Engineer: The target is a bacterial DUF2185 domain-containing protein: MEENKLIPFTDAPDTAVITCCHVTDDGAPVLYVSHDEDDGMWQFLCGGEHSEDEARIVSLRYIYELDHSVGLLKDMPCGSYAERESPAEEWIVNG

The starting nanobody, numbered sequentially along the chain, is: QVQLQESGGGLVQAGGSLRLSCAASGTIDSSYLMGWYRQAPGKEREFVATIFWDIYTRYADSVKGRFTISRDNAKNTVYLQMNSLKPEDTAVYYCAVVEFEGERFRRKPSYWGQGTQVTVSS

Predicted complex (target, then binder):
């Protein structure tokens, strides 16, 4: 179905986004999401501390298929971020 | 160290097209994020487009649908195809390697080329 190729974000599914190796390699949940002001980049991170070499670039589709709950943040403006303590908690959006 | 050299700029009428090239010298890991930025007179340098490998791209809203970033990893070269050019696209265009800084992966463009002038006349 065409809906399987669509994601709730306005960005195209093959858009570059940033995550961390903890999410891609270690099964960590996404606990921190930002929509960055300078370049409009989306980040989907484990919420812990990182070193620069732990960054990973993936498609927006990859993240959405990993965790549909990030779609709730589709309208989050540039310069804002959201956090949650666990996948069972609601997102708290901060601007 | 990486050195970048832009080429392909010039004077073009509105509605026209240009293709910019960014040749890299030295060893670049093909997994590096590469980007184009531009600076108009009296303005700050601003993001235009970025590419990861030859697949994942991102564009500034002002250029979406008109500009296409691409990469030839065998030639160690990044391109910017600029179509439907407008006078507001007039700027010096810079190529950069985009590194990450800090635990929140701030994008740090570095190893800037010398820039290439694009002038779009009406």

Analyst: Every structure and outcome here is computed, with no experiment behind it.

Engineer: The nanobody's F100, in CDR3, rests against the target's I18, A55 and I57. Does F100→W leave binding intact?

Analyst: No, predicted binding is severely impaired. No reliable pose emerges, perhaps because tryptophan fits this hydrophobic patch poorly.

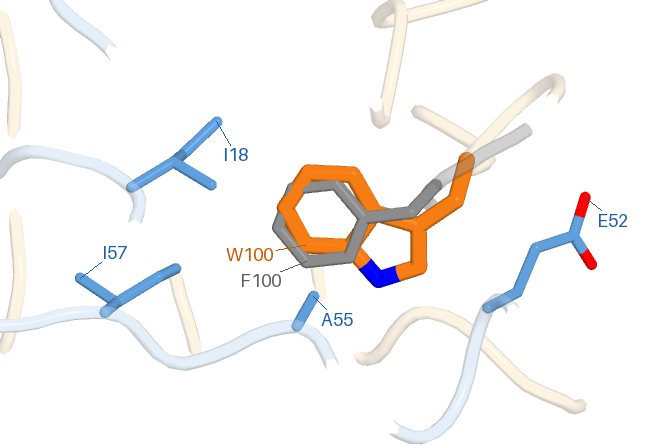
F100→W near target I18, E52, A55 and I57, with the old side chain gray, the new one orange and target residues blue. Only one of the repeated predictions is pictured each time, with dashes for its possible hydrogen bonds; a bond that most other predictions lack is treated as absent in the text.

Engineer: L33, in CDR1, also touches target I57. Does L33→F + F100→W push affinity up or down?

Analyst: Down, in the model. F33 adds target M41 and W100 adds E52, but the binder's G102 and F105 lose hold of E52. F33 seems to soften the tryptophan's cost without erasing it.

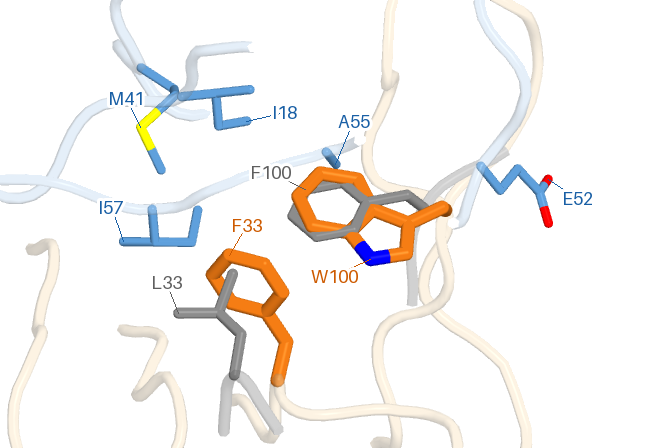
L33→F + F100→W with target I18, M41, E52, A55 and I57.

Engineer: CDR3's R107 forms salt bridges with target D36 and D39 and lies against I18 and M41. What is the expected outcome of R107→N?

Analyst: Probably greatly diminished binding, with no dependable pose. Short, neutral asparagine presumably cannot replace arginine between two acids.

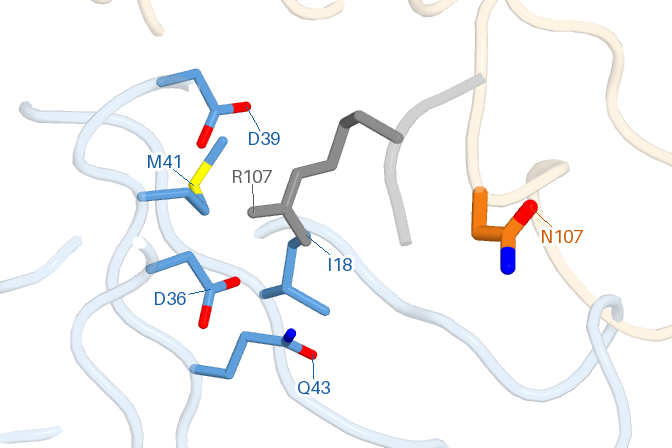
R107→N, overlaid on the parent's pose, with target I18, D36, D39 and M41.

Engineer: CDR2's Y56 covers target A16, V58 and S59, while CDR3's E101 grazes E52. How would Y56→E + E101→F compare with the parent sequence?

Analyst: Lower predicted affinity. E56 gives up the ring's packing and sits near the target's negative D14, while F101 still only grazes E52. That suggests E56 is responsible, though neither edit is isolated.

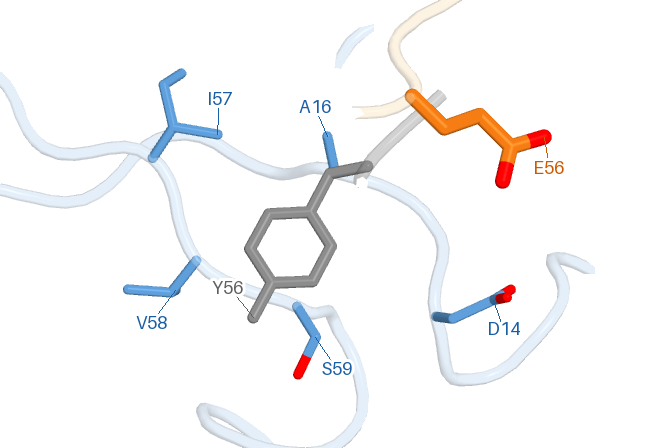
Y56→E with target D14, A16, V58 and S59.

Engineer: CDR3's F105 nestles among target I18, C20, L45, H50, E52, E54 and A55. Does F105→L disrupt association?

Analyst: Yes, the prediction is severe disruption, with no convincing pose. Leucine is hydrophobic too, but probably cannot fill the space as a flat ring does.

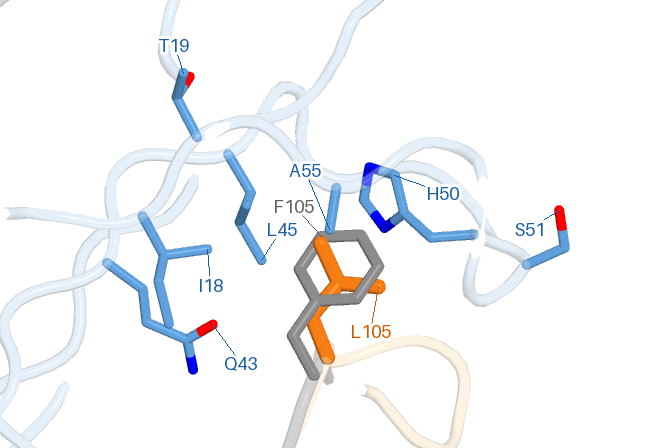
F105→L with target I18, L45, H50 and A55.

Engineer: CDR2's F52 leans on target I57. Were the binder to carry F52→Y, how would it fare?

Analyst: Likely on par with the parent sequence, by prediction. Tyrosine keeps I57 and reaches M41, so the hydroxyl seems tolerated, but the edit is not kept.

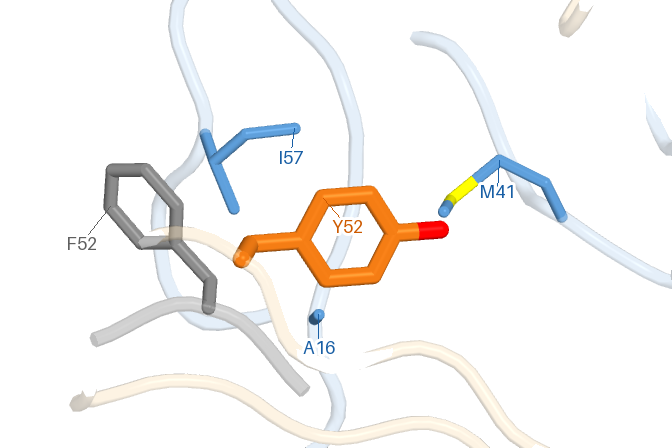
F52→Y with target A16, M41 and I57.

Engineer: CDR2's T57 makes a backbone-to-backbone hydrogen bond with target A16. Does T57→S leave binding intact?

Analyst: Yes, and it improves predicted binding, so S57 enters the parent sequence. The bond persists, and framework K64 gains a salt bridge with target D11. How losing a methyl group would bring that about is unclear.

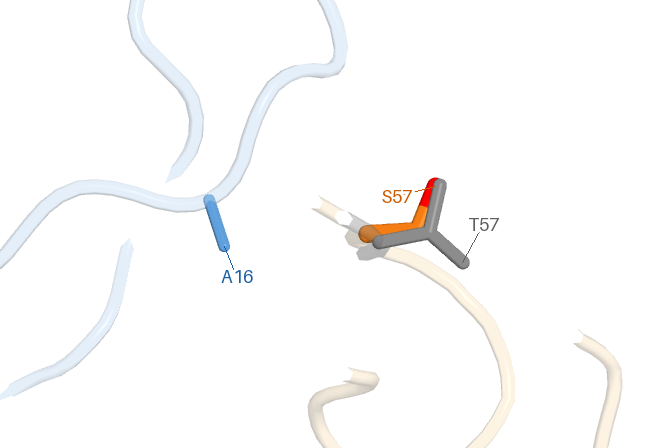
T57→S beside target A16.

Engineer: With S57 present, F100 still meets target I18, A55 and I57. Does F100→W now push affinity up or down?

Analyst: Sharply down in the prediction, again without a trustworthy pose. S57 apparently does nothing to accommodate the larger ring.

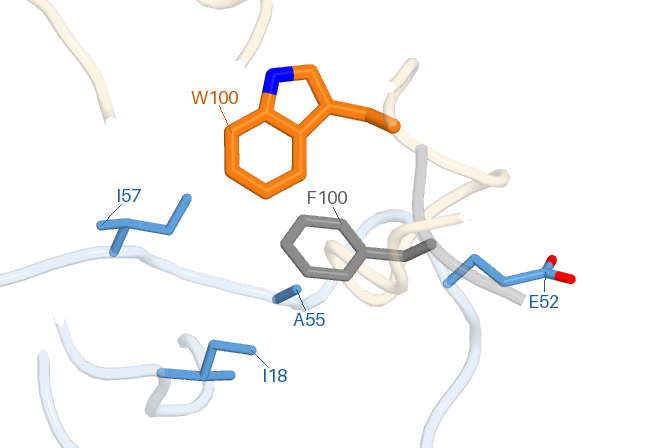
F100→W, overlaid on the parent's pose, with target I18, E52, A55 and I57.

Engineer: F105 occupies its pocket around target I18 and L45, and neighbouring R106 forms a salt bridge with D38. What should we expect from F105→I + R106→A?

Analyst: Probably much weaker binding, as the model finds no firm placement. A ring and a positive charge go together, so this round cannot divide the blame.

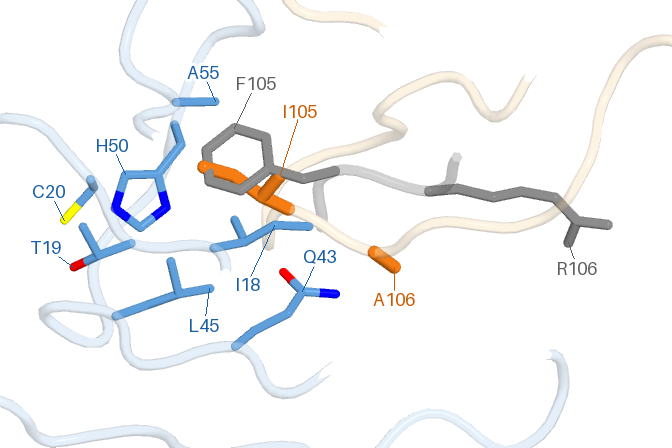
F105→I + R106→A with target I18, C20, L45, H50 and A55.

Engineer: Imagine only F105→D, at that same pocket bordered by target E52 and E54. How would affinity compare?

Analyst: Far lower, as computed. The binder adopts a different pose, with D105 making just a backbone hydrogen bond to target Y32. A carboxylate probably suits neither the greasy lining nor the nearby acids.

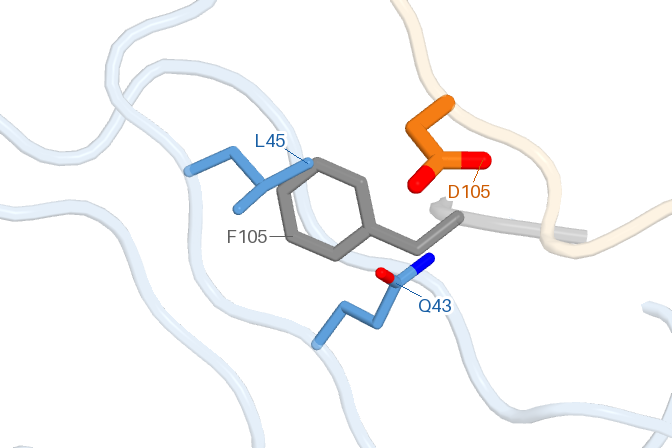
F105→D with target Q43 and L45, the old binder overlaid on the new pose.

Engineer: Does F105→H, putting another ring against target I18, L45 and A55, disrupt association?

Analyst: Yes, predicted association weakens. The pose shifts, and H105 meets target Y32 and Y81 instead. The binder's own Y32 and Y37 gain contacts, but L33 loses target I57, and Y56 loses V58 and S59. A smaller, polar ring seems insufficient for this pocket.

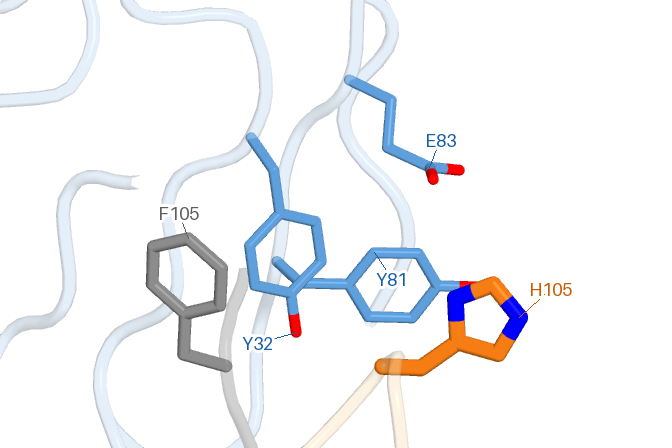
F105→H with target Y32, Y81 and E83, the old binder overlaid on the new pose.

Engineer: CDR3's E103 touches target H50 and hydrogen-bonds to it through backbone. How would a binder carrying E103→S fare?

Analyst: Likely better, the model says, and S103 joins the parent sequence. Serine keeps those contacts and adds hydrogen bonds to target E49 and the H50 backbone, while F100 reaches E52. Removing a negative charge near E49 plausibly helps too.

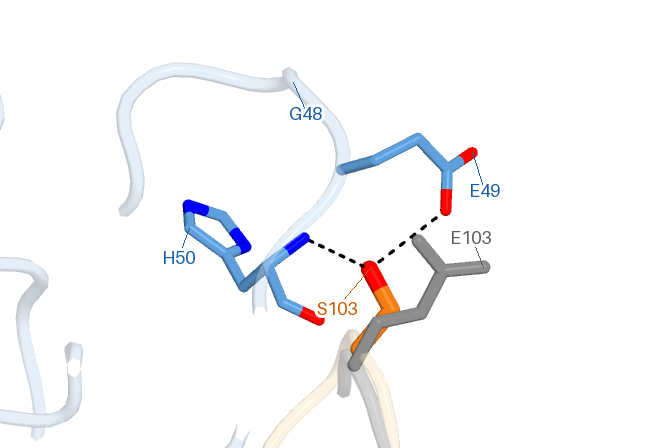
E103→S with target G48, E49 and H50.

Engineer: L33 still rests on target I57. Does L33→M leave binding intact?

Analyst: No, it impairs predicted binding. M33 finds no lasting contact, Y56 trades target V58 and S59 for I57, and S57 loses its bond to A16. Branched leucine may brace this region better than flexible methionine.

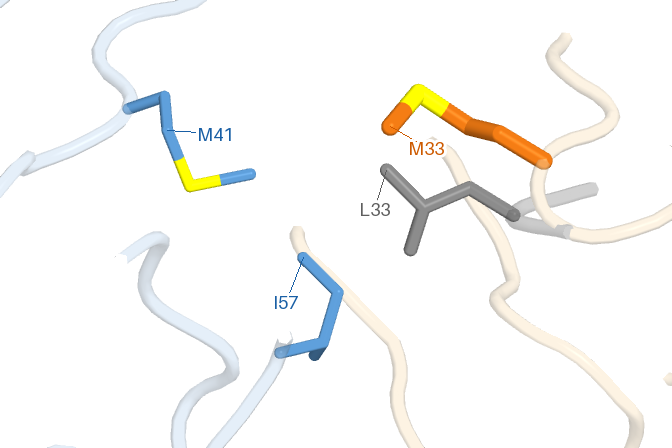
L33→M with target M41 and I57.

Engineer: Y56 now touches target D14, A16, V58 and S59, and F100 touches I18, E52, A55 and I57. Does Y56→W + F100→Y push affinity up or down?

Analyst: Far down, by prediction. The pose shifts, leaving W56 only A16 and Y100 only A55. L33's packing, S57's backbone bond and R58's salt bridge with target D11 also go. Either enlarged side chain could be responsible.

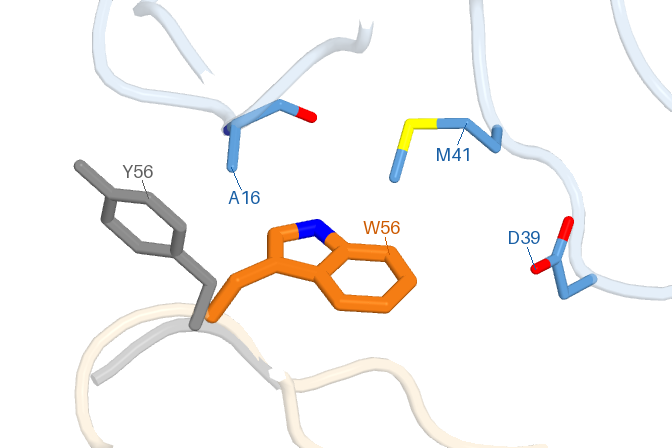
Y56→W with target A16, D39 and M41, the old binder overlaid on the new pose.

Engineer: S57 bonds to target A16. R58 pairs with D11, touches T15, G40 and M41, and hydrogen-bonds to the A16 and G40 backbones. What is the expected outcome of S57→R + R58→H?

Analyst: Probably improved binding, and both edits enter the parent sequence. R57 retains the backbone bond. H58 forgoes the salt bridge but hydrogen-bonds to the backbones of target D39, G40 and M41, and the binder's T50 now touches M41. Histidine may fit that turn more snugly, though neither edit can be credited alone.

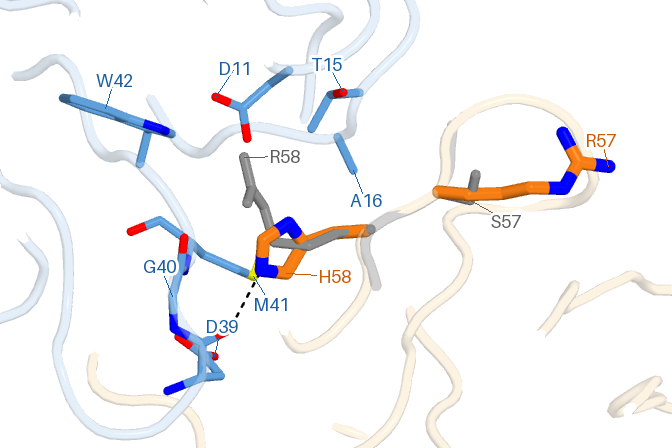
S57→R + R58→H with target D11, A16, D39, G40 and M41.

Engineer: F105 retains its contacts, including target I18, C20 and L45. How would a version differing only by F105→I compare?

Analyst: Much lower predicted affinity, with no credible pose. Isoleucine is costly even with R106 present, which suggests that hydrophobicity without the ring's shape is not enough.

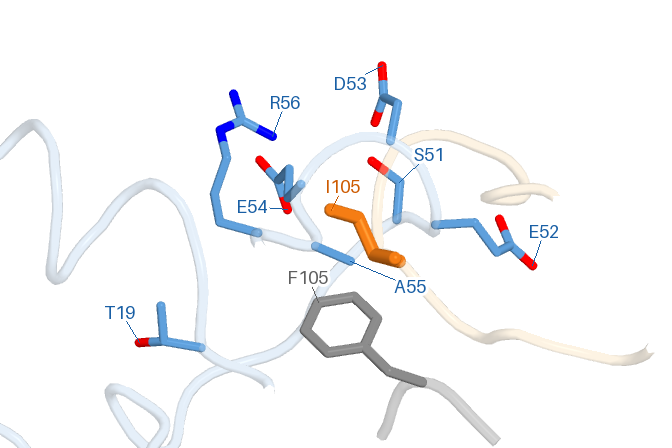
F105→I, overlaid on the parent's pose, with target T19, E52, E54 and A55.

Engineer: F100 lies against target I18, E52, A55 and I57, and S103 hydrogen-bonds to E49 and H50. Does F100→L + S103→R disrupt association?

Analyst: Yes, modelled association is weaker. R103 gains a salt bridge with E49 but keeps only the backbone bond to H50. L100 merely brushes the target, and T50 loses M41. Lost packing may outweigh the charge pair, though the edits are not separated.

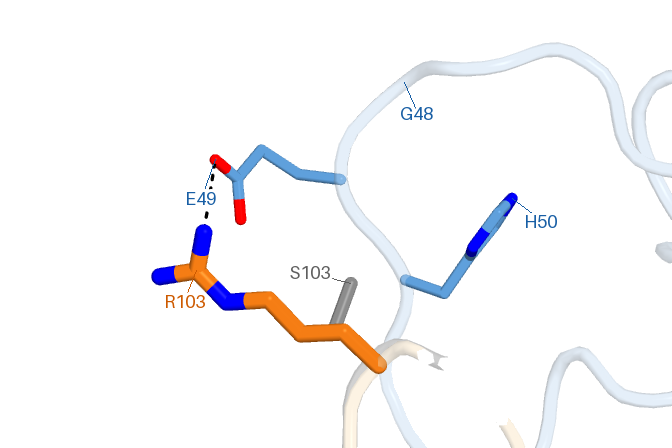
S103→R with target G48, E49 and H50.

Engineer: Which design is best overall?

Analyst: The one carrying T57→R + R58→H + E103→S, predicted to be far better than the start, with a confidently modelled interface: QVQLQESGGGLVQAGGSLRLSCAASGTIDSSYLMGWYRQAPGKEREFVATIFWDIYRHYADSVKGRFTISRDNAKNTVYLQMNSLKPEDTAVYYCAVVEFEGSRFRRKPSYWGQGTQVTVSS

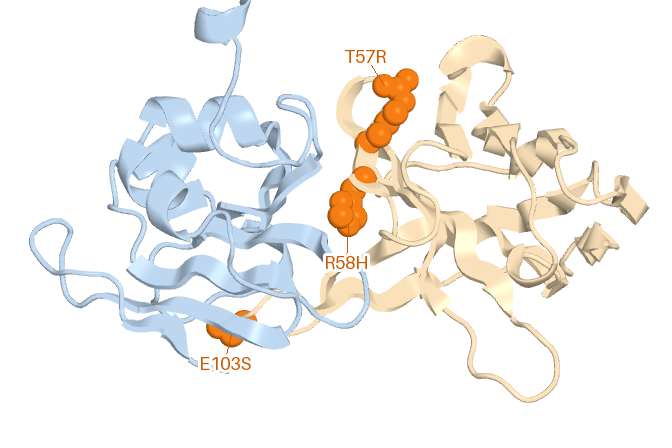
The final complex, target pale blue and binder pale orange, with side chains that differ from the start as orange spheres.

Engineer: What does this target want from a binder?

Analyst: The predictions favor phenylalanine at binder positions 105 and 100, the first in the pocket around target I18, C20 and L45, the second across I18, A55 and I57. They favor arginine at 107 for target D36 and D39, and a small hydrogen-bonding serine at 103 beside E49 and H50.

Elsewhere on the binder, they favor leucine at 33 and phenylalanine or tyrosine at 52 against target I57, with tyrosine at 56 over A16, V58 and S59. Position 57 holds A16 through its backbone and accepts varied side chains, while H58, alongside R57, suits the target's D39 to M41 turn.

They argue against replacing either CDR3 phenylalanine, neutralizing R107, or placing acids near the target's own, and against assuming that a new salt bridge repays lost packing.